The starting design is a nanobody, a single antibody domain of 121 residues, and its target is a DUF4232 domain-containing protein from Streptomycetaceae, possibly just one domain of it. At the outset the nanobody has no reliable placement on the target. All structures and effects on binding described here come from a prediction model, not from measurement.

Target sequence: MDTAAGTTHFQLVFQNTGDSTCTLTGFPGVSFRGRDGAQIGNAADRDTDTAATPVTLIPNAHAAADAQAPSGRSGYSEAECRLKSVSFLGVFPPGSSDQIDAPWKTAECTSSAIHGLKVGPVHPIR

Starting nanobody: QVQLQESGGGLVQAGGSLRLSCAASGTTVSDYENGWYRQAPGKEREFVAAISSGGSTNYADSVKGRFTISRDNAKNTVYLQMNSLKPEDTAVYYCAVGYAGRSGRKVVLYWGQGTQVTVSS

Predicted starting complex, target first:
Amino acid sequence: MDTAAGTTHFQLVFQNTGDSTCTLTGFPGVSFRGRDGAQIGNAADRDTDTAATPVTLIPNAHAAADAQAPSGRSGYSEAECRLKSVSFLGVFPPGSSDQIDAPWKTAECTSSAIHGLKVGPVHPIR
Amino acid sequence: QVQLQESGGGLVQAGGSLRLSCAASGTTVSDYENGWYRQAPGKEREFVAAISSGGSTNYADSVKGRFTISRDNAKNTVYLQMNSLKPEDTAVYYCAVGYAGRSGRKVVLYWGQGTQVTVSS
Repeated sequence: MDTAAGTTHFQLVFQNTGDSTCTLTGFPGVSFRGRDGAQIGNAADRDTDTAATPVTLIPNAHAAADAQAPSGRSGYSEAECRLKSVSFLGVFPPGSSDQIDAPWKTAECTSSAIHGLKVGPVHPIR
Repeated sequence: QVQLQESGGGLVQAGGSLRLSCAASGTTVSDYENGWYRQAPGKEREFVAAISSGGSTNYADSVKGRFTISRDNAKNTVYLQMNSLKPEDTAVYYCAVGYAGRSGRKVVLYWGQGTQVTVSS
């Protein structure tokens, strides 16, 4: 895992587990979630430096999106950040309402002025 | 901090076998889906095998019948037994830790550093 200047870079990898070819286009939804499932802070901003293009997936094929998450307060004061405990990273694959809640045990800023989560568009796995 | 460390790669003759290991720290591998991926020079990283938290396995068609994924929960380690190796299996092999939703969709959260496997003809 690569960590730079209070950020963690990771990859969200999506698999076509069905029996037919599908297409993924666009950006996953990514947000921090509390123990009760409520969103903590802003959902991930979309990194539009890379154009979103369709990814065609035969059965069992994979696509990925590159993401980054902040480390705690990331240099903000307590008053600005208003930290809250996070229990899950909530992930919506592009064009899907099917949320995946992966364990993610951190403390993160709740303030709507703070945009720490970022996610890029799906691409073929590299 | 989660760390995944692959080992067991190397040079092997076609038809031979290797066993890859992925030792994990900072997470409990049995809580997650664990996988192996590989990346050949000039190609995209591709799926090889996965084992779910419940122990169910899944394989890419190109390796079915030759490769076996397994997990030792006491050692917090995931394995890939690779038999009947072919030159086409030459790649850097990466272990992965992820999580699958109820619809069968999944995400990978952590990758290992990779271990080189080279199969000579």

Residues are numbered sequentially along each chain, without an antibody numbering scheme. Each variant is built on the working design, the best so far, and compared with it.

What happens with G101→I + G104→S? Both glycines lie in the binder's CDR3, its third binding loop, and neither has a known partner on the target. The variant is inferior by the score and is set aside. Its placement remains uncertain, so contacts offer no explanation. Replacing glycine restricts a loop's shapes, but neither mutation can be singled out.

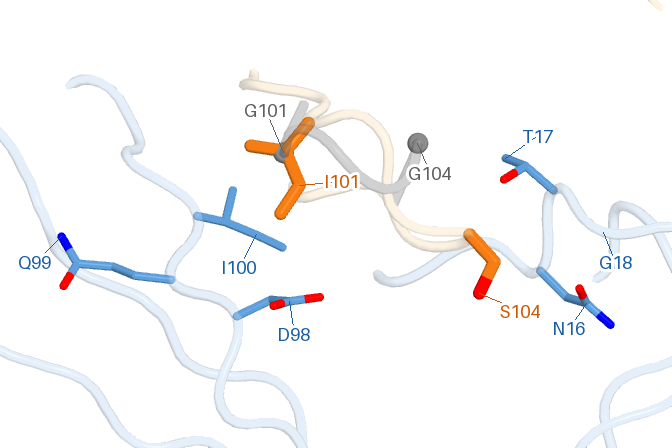
G101→I + G104→S near target N16 to G18 and D98 to I100, with the old binder laid onto the new pose, old side chains in gray, new ones in orange and target residues in blue. Each close-up shows one of several predicted models, with close polar atoms joined by dashes; a bond that most other predictions lack is treated as absent in the text.

How does Y32→R + L109→E fare? It puts charges in place of an aromatic residue in CDR1 and an aliphatic one in CDR3, neither with established contacts. The calculation disfavors the pair, which is dropped. With the pose still unsettled, the cause is unclear.

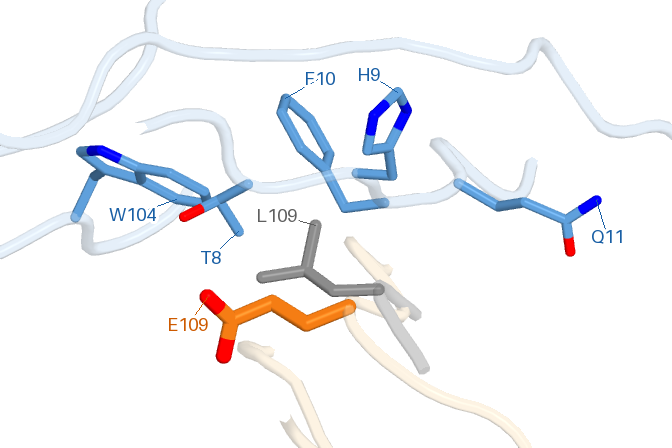
L109→E near target T8 to Q11 and W104, with the old binder laid onto the new pose.

What about G101→R alone? This gives the CDR3 glycine, still without a defined partner, a long cationic side chain. Predicted binding is weaker, and the starting design stays. Again there is no trustworthy interface from which to read a reason.

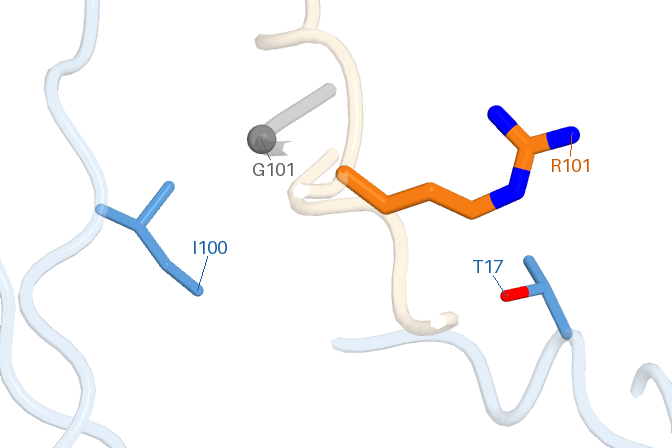
G101→R with target T17 and I100.

What does R105→M do? The CDR3 arginine has no dependable contacts, and methionine is similarly flexible but uncharged. The variant is far superior by the score and becomes the working design. A credible pose now appears. Binder M105 packs against target F14, Q15, N16, L24, P93 and I100, and its backbone hydrogen-bonds to target T17. The site is largely nonpolar, so it probably welcomes methionine where burying a charge would be costly. The neighboring CDR3 residues run alongside the target strand that carries V13 and Q15.

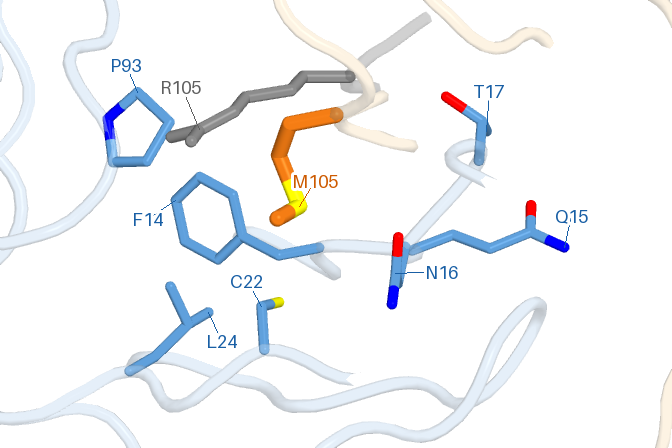
R105→M with target F14 to T17, C22, L24 and P93.

How does the interface respond to L109→Y? In this pose the CDR3 leucine rests against target F10 and W104. Predicted binding is much weaker, and leucine stays. The tyrosine leaves F10 for target A102, P103 and W104, hydrogen-bonding to the P103 backbone. Binder Y32 and Y110 gain packing, but Y110 loses its own bond to that backbone, and binder R102 and S103 lose their backbone bonds to target D98. The ring seems to fit poorly in the leucine's place and to disturb the loop.

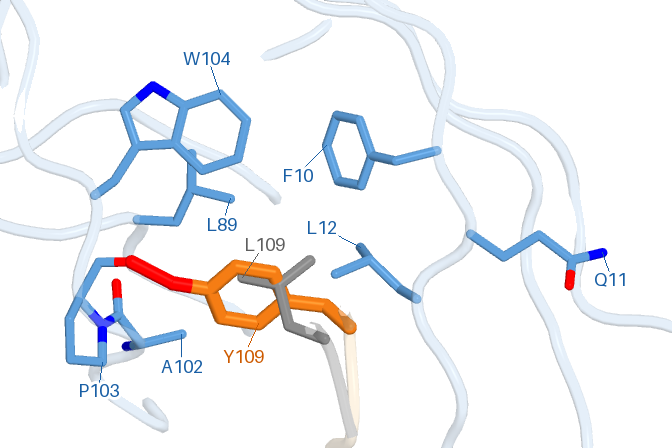
L109→Y with target F10 to L12, L89 and A102 to W104.

And L109→I? Here the leucine touching target F10 and W104 gives way to its isomer. The mutation is predicted to be tolerated, with no clear gain, so it is not adopted. Isoleucine keeps F10 and trades W104 for target L12. A medium-sized aliphatic side chain apparently suits this spot, whichever way it branches.

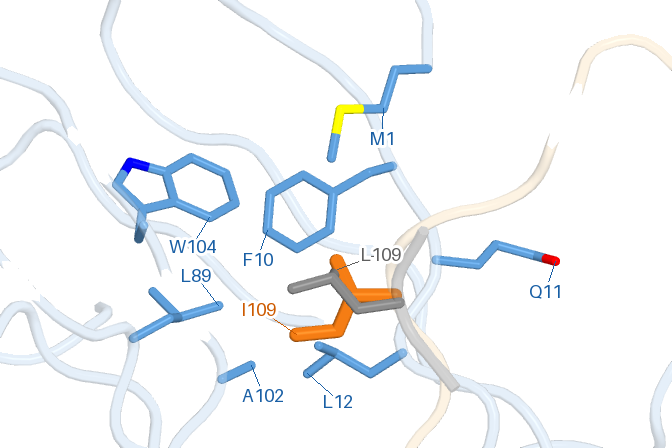
L109→I with target M1, F10 to L12, L89, A102 and W104.

What comes of V108→L? This CDR3 valine pairs its backbone with target V13 and also packs against it. The calculation favors the mutation, and it joins the working design. Leucine makes the same direct contacts, while the surroundings shift. Binder Y32 meets target P103, framework F47 meets target N60, and framework Y37 moves its hydrogen bond from target H62 to Q15. Binder E44 loses target R126, and M105 loses target I100. The longer side chain may seat the nanobody better, though its own contacts do not explain the gain.

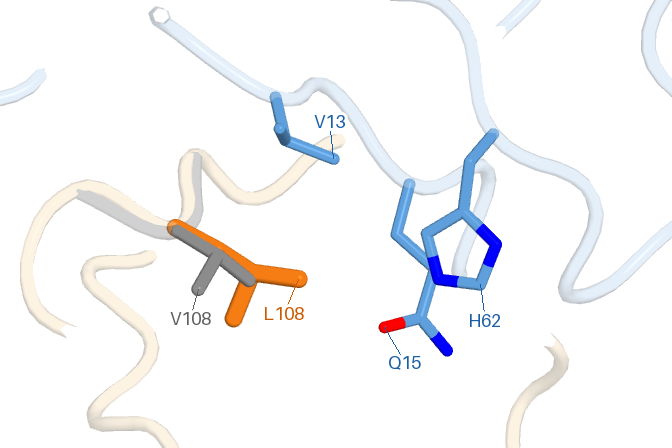
V108→L with target V13, Q15 and H62.

What is the effect of L108→T? The leucine that packs on target V13 and shares backbone bonding with it becomes smaller and more polar. This variant is inferior by the score and is discarded. Threonine keeps the backbone pairing but loses the packing. Binder L109 gains target L12, while F47, K106 and Y110 lose contact with target N60, T17 and M1, respectively. Backbone pairing alone seems to leave the fit incomplete.

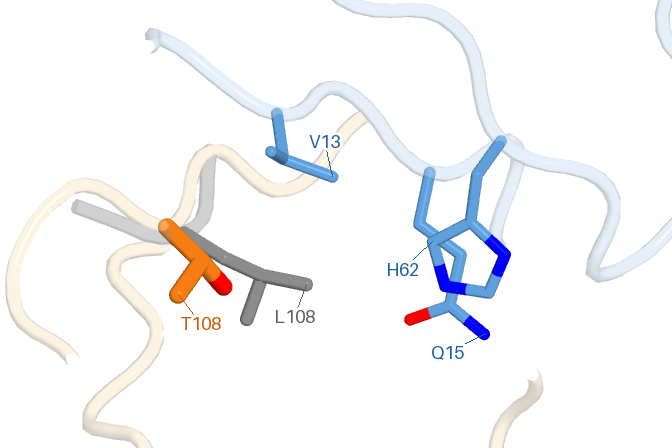
L108→T with target V13, Q15 and H62.

Where does L108→I lead? It swaps the leucine against target V13 for an equally large nonpolar residue. Predicted binding is weaker, so the working design is unchanged. The backbone bond survives, but packing on V13 disappears, as does binder Y32's contact with target P103. Shape evidently matters as well as hydrophobicity. Branching close to the backbone cannot be the whole explanation, since valine shares it and does pack on V13.

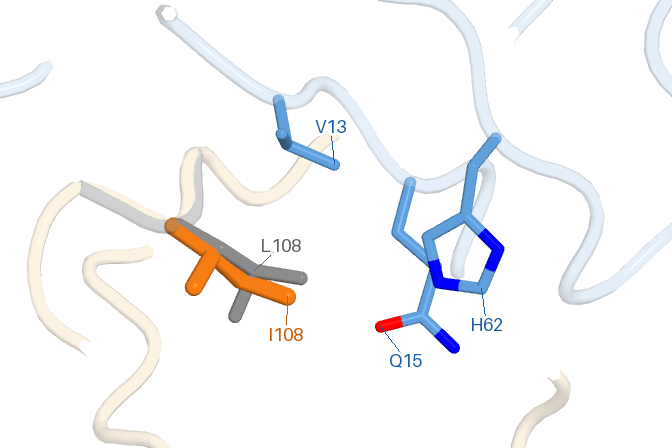
L108→I with target V13, Q15 and H62.

How is L108→Q received? Glutamine offers length with a polar tip in place of the leucine lying on target V13. The mutation is predicted to be damaging and is not kept. Once more the backbone bond persists without side-chain packing. Binder F47 loses target N60, and L109 exchanges target M1 for L12. An amide is probably a poor partner for the nonpolar V13.

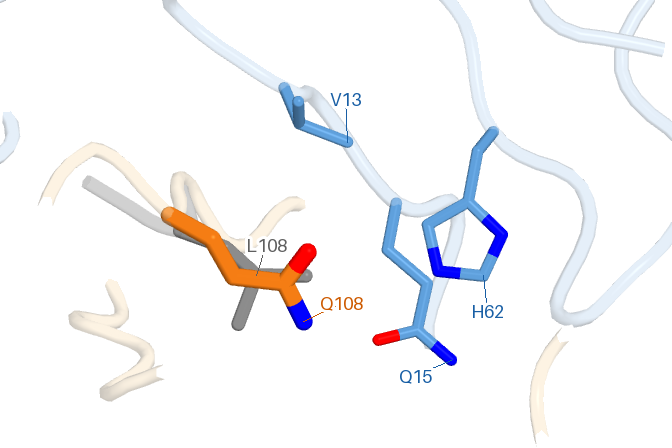
L108→Q with target V13, Q15 and H62.

What follows from G104→K + K106→L, on either side of binder M105? The glycine makes backbone hydrogen bonds with target T17 and G18. The lysine pairs its backbone with target Q15, makes a further hydrogen bond to it, and packs on Q15 and T17. Predicted binding is stronger, and both mutations enter the working design. K104 keeps the bonding to T17 and now packs on G18 instead of bonding to it. L106 retains the backbone pairing and packing but gives up the extra bond. Binder V107 shifts from target L12 to V91, and M105 loses its packing on target P93 and its bond to T17. Snugger packing may outweigh the lost bonds, but neither mutation can be credited alone.

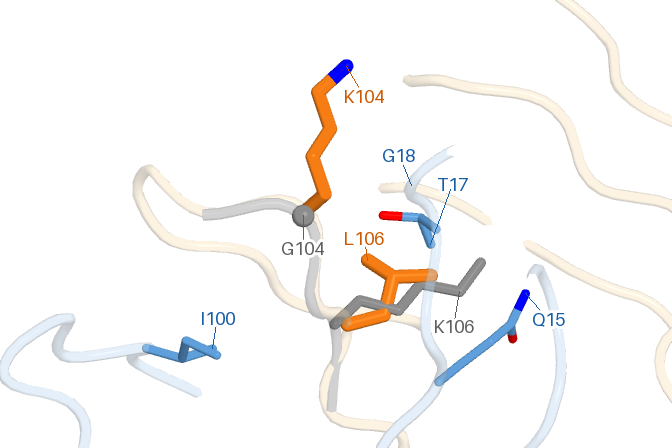
G104→K + K106→L with target Q15, T17, G18 and I100.

How about Y99→A + S103→R, both in CDR3? The tyrosine lies on target A102 and P103, while the serine packs on target D98 and hydrogen-bonds to it through backbone and side chain. By the score the variant is about level with the working design, which stays. Alanine touches only A102, and binder Y110 takes up packing on P103. Arginine keeps the backbone bond and packing at D98 but forms no salt bridge. Binder V107 returns from target V91 to L12, and Q1 reaches target T106. Both positions may be forgiving, or the two effects may cancel.

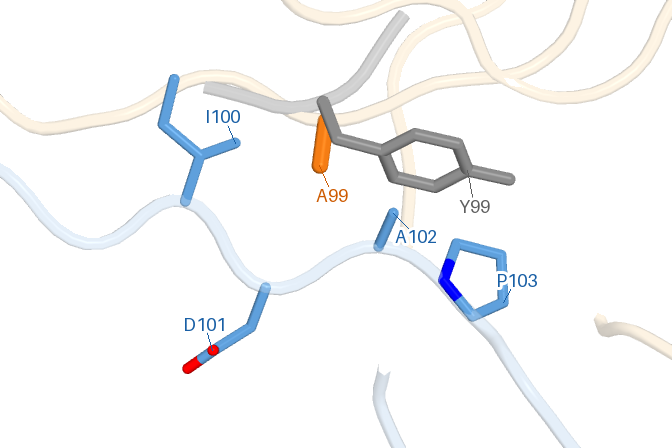
Y99→A with target I100 to P103.

What does the calculation make of Y32→N + L108→N? These binder residues pack on target P103 and V13, respectively. It strongly disfavors the pair, and neither mutation is kept. N32 has no stable contact, N108 retains only backbone pairing, and binder V107 loses target V91. New framework contacts, from Y37 and F47 to target H62 and from N58 to target N60, do not compensate. Losing packing at both sites is the likely cause, though their shares cannot be separated.

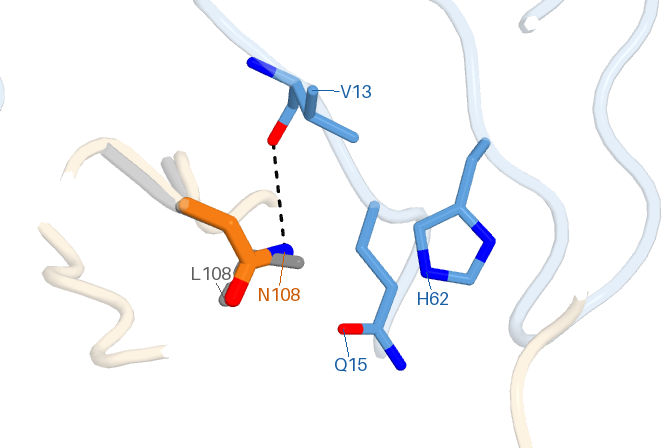
L108→N with target V13, Q15 and H62.

What happens with Y99→W? A larger ring system replaces the binder tyrosine on target A102 and P103. Predicted binding is much weaker, so tyrosine remains. Tryptophan keeps both contacts and adds target D101, which leaves the drop unexplained by contacts. Its bulk may be awkward here, and touching more of the target is no guarantee of improvement.

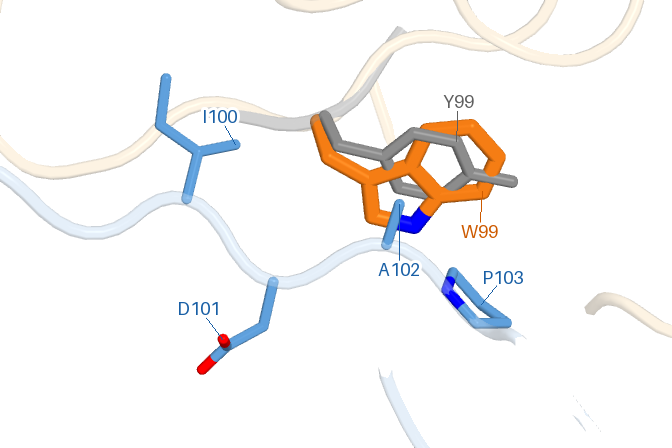
Y99→W with target I100 to P103.

How does M105→I compare? In the working design this methionine sits against target F14, Q15, N16 and L24. Predicted binding is essentially unchanged, and methionine is retained. Isoleucine touches target F14 and P93 instead. This suggests that the site asks for a nonpolar occupant next to F14 more than for methionine in particular.

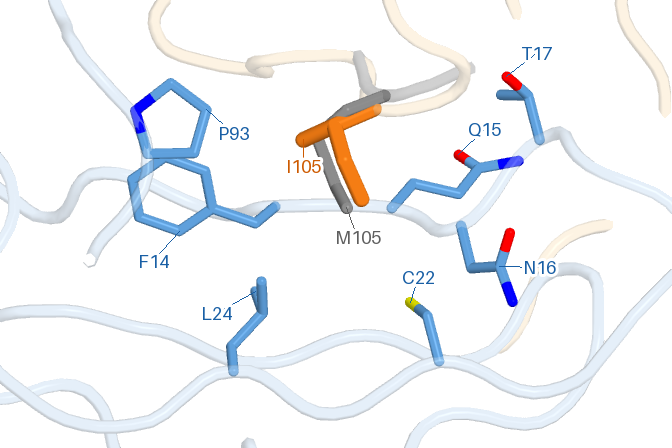
M105→I with target F14 to T17, C22, L24 and P93.

What does Y32→L bring? The CDR1 tyrosine packs on target P103, and leucine is nonpolar but has no ring. The variant is inferior by the score and is set aside. L32 makes no lasting contact. Binder V2 moves onto P103 and Q1 bonds to the backbone of target K105, without making up the loss. Aromatic rings pack well against proline, and leucine may lack the necessary reach or flat face.

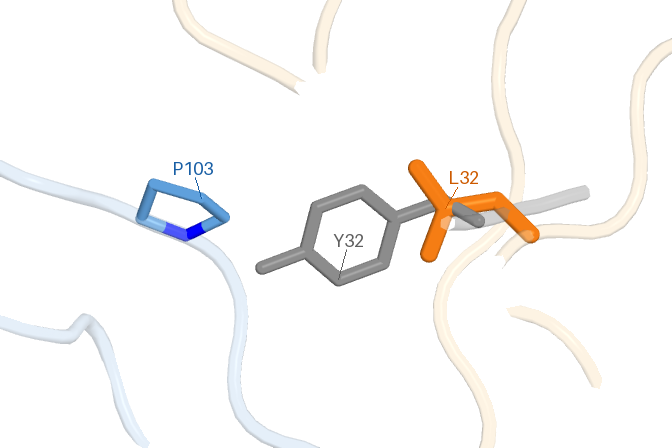
Y32→L with target P103.

The best design overall carries G104→K + R105→M + K106→L + V108→L. It is far superior to the start by the score, and its interface is predicted with confidence, although real binding remains untested.

Final nanobody: QVQLQESGGGLVQAGGSLRLSCAASGTTVSDYENGWYRQAPGKEREFVAAISSGGSTNYADSVKGRFTISRDNAKNTVYLQMNSLKPEDTAVYYCAVGYAGRSKMLVLLYWGQGTQVTVSS

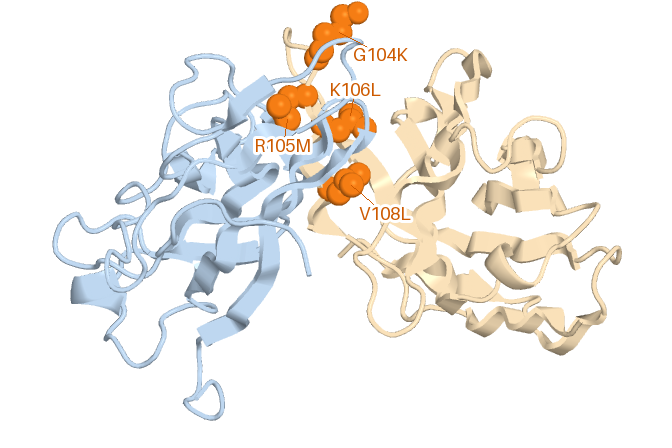
The whole final complex, with the target in pale blue, the binder in pale orange and the side chains that differ from the start as orange spheres.

For this target, the predictions favor a CDR3 that runs along the exposed strand and adjoining loop, with binder residues 108, 106 and 104 pairing their backbones with target V13, Q15 and T17. The key anchor is a nonpolar side chain at binder 105, methionine or isoleucine, beside target F14. Leucine is preferred at 108, against target V13, and leucine or isoleucine at 109, against target F10. Lysine at 104 and leucine at 106 are favored as a pair, and binder V107 adds packing on target F14, V91 and I100.

Around this core, binder Y32 and Y99 rest on target P103, Y110 bonds to its backbone, and R102 and S103 hold target D98. The framework contributes too, with Y37 at target Q15 and H62, F47 at N60, Q39 at R126 and W111 at V13, though these framework positions are never varied. The predictions argue against arginine at binder 105, polar residues or isoleucine at 108, tyrosine at 109, tryptophan at 99, and exchanging the ring at 32 for leucine.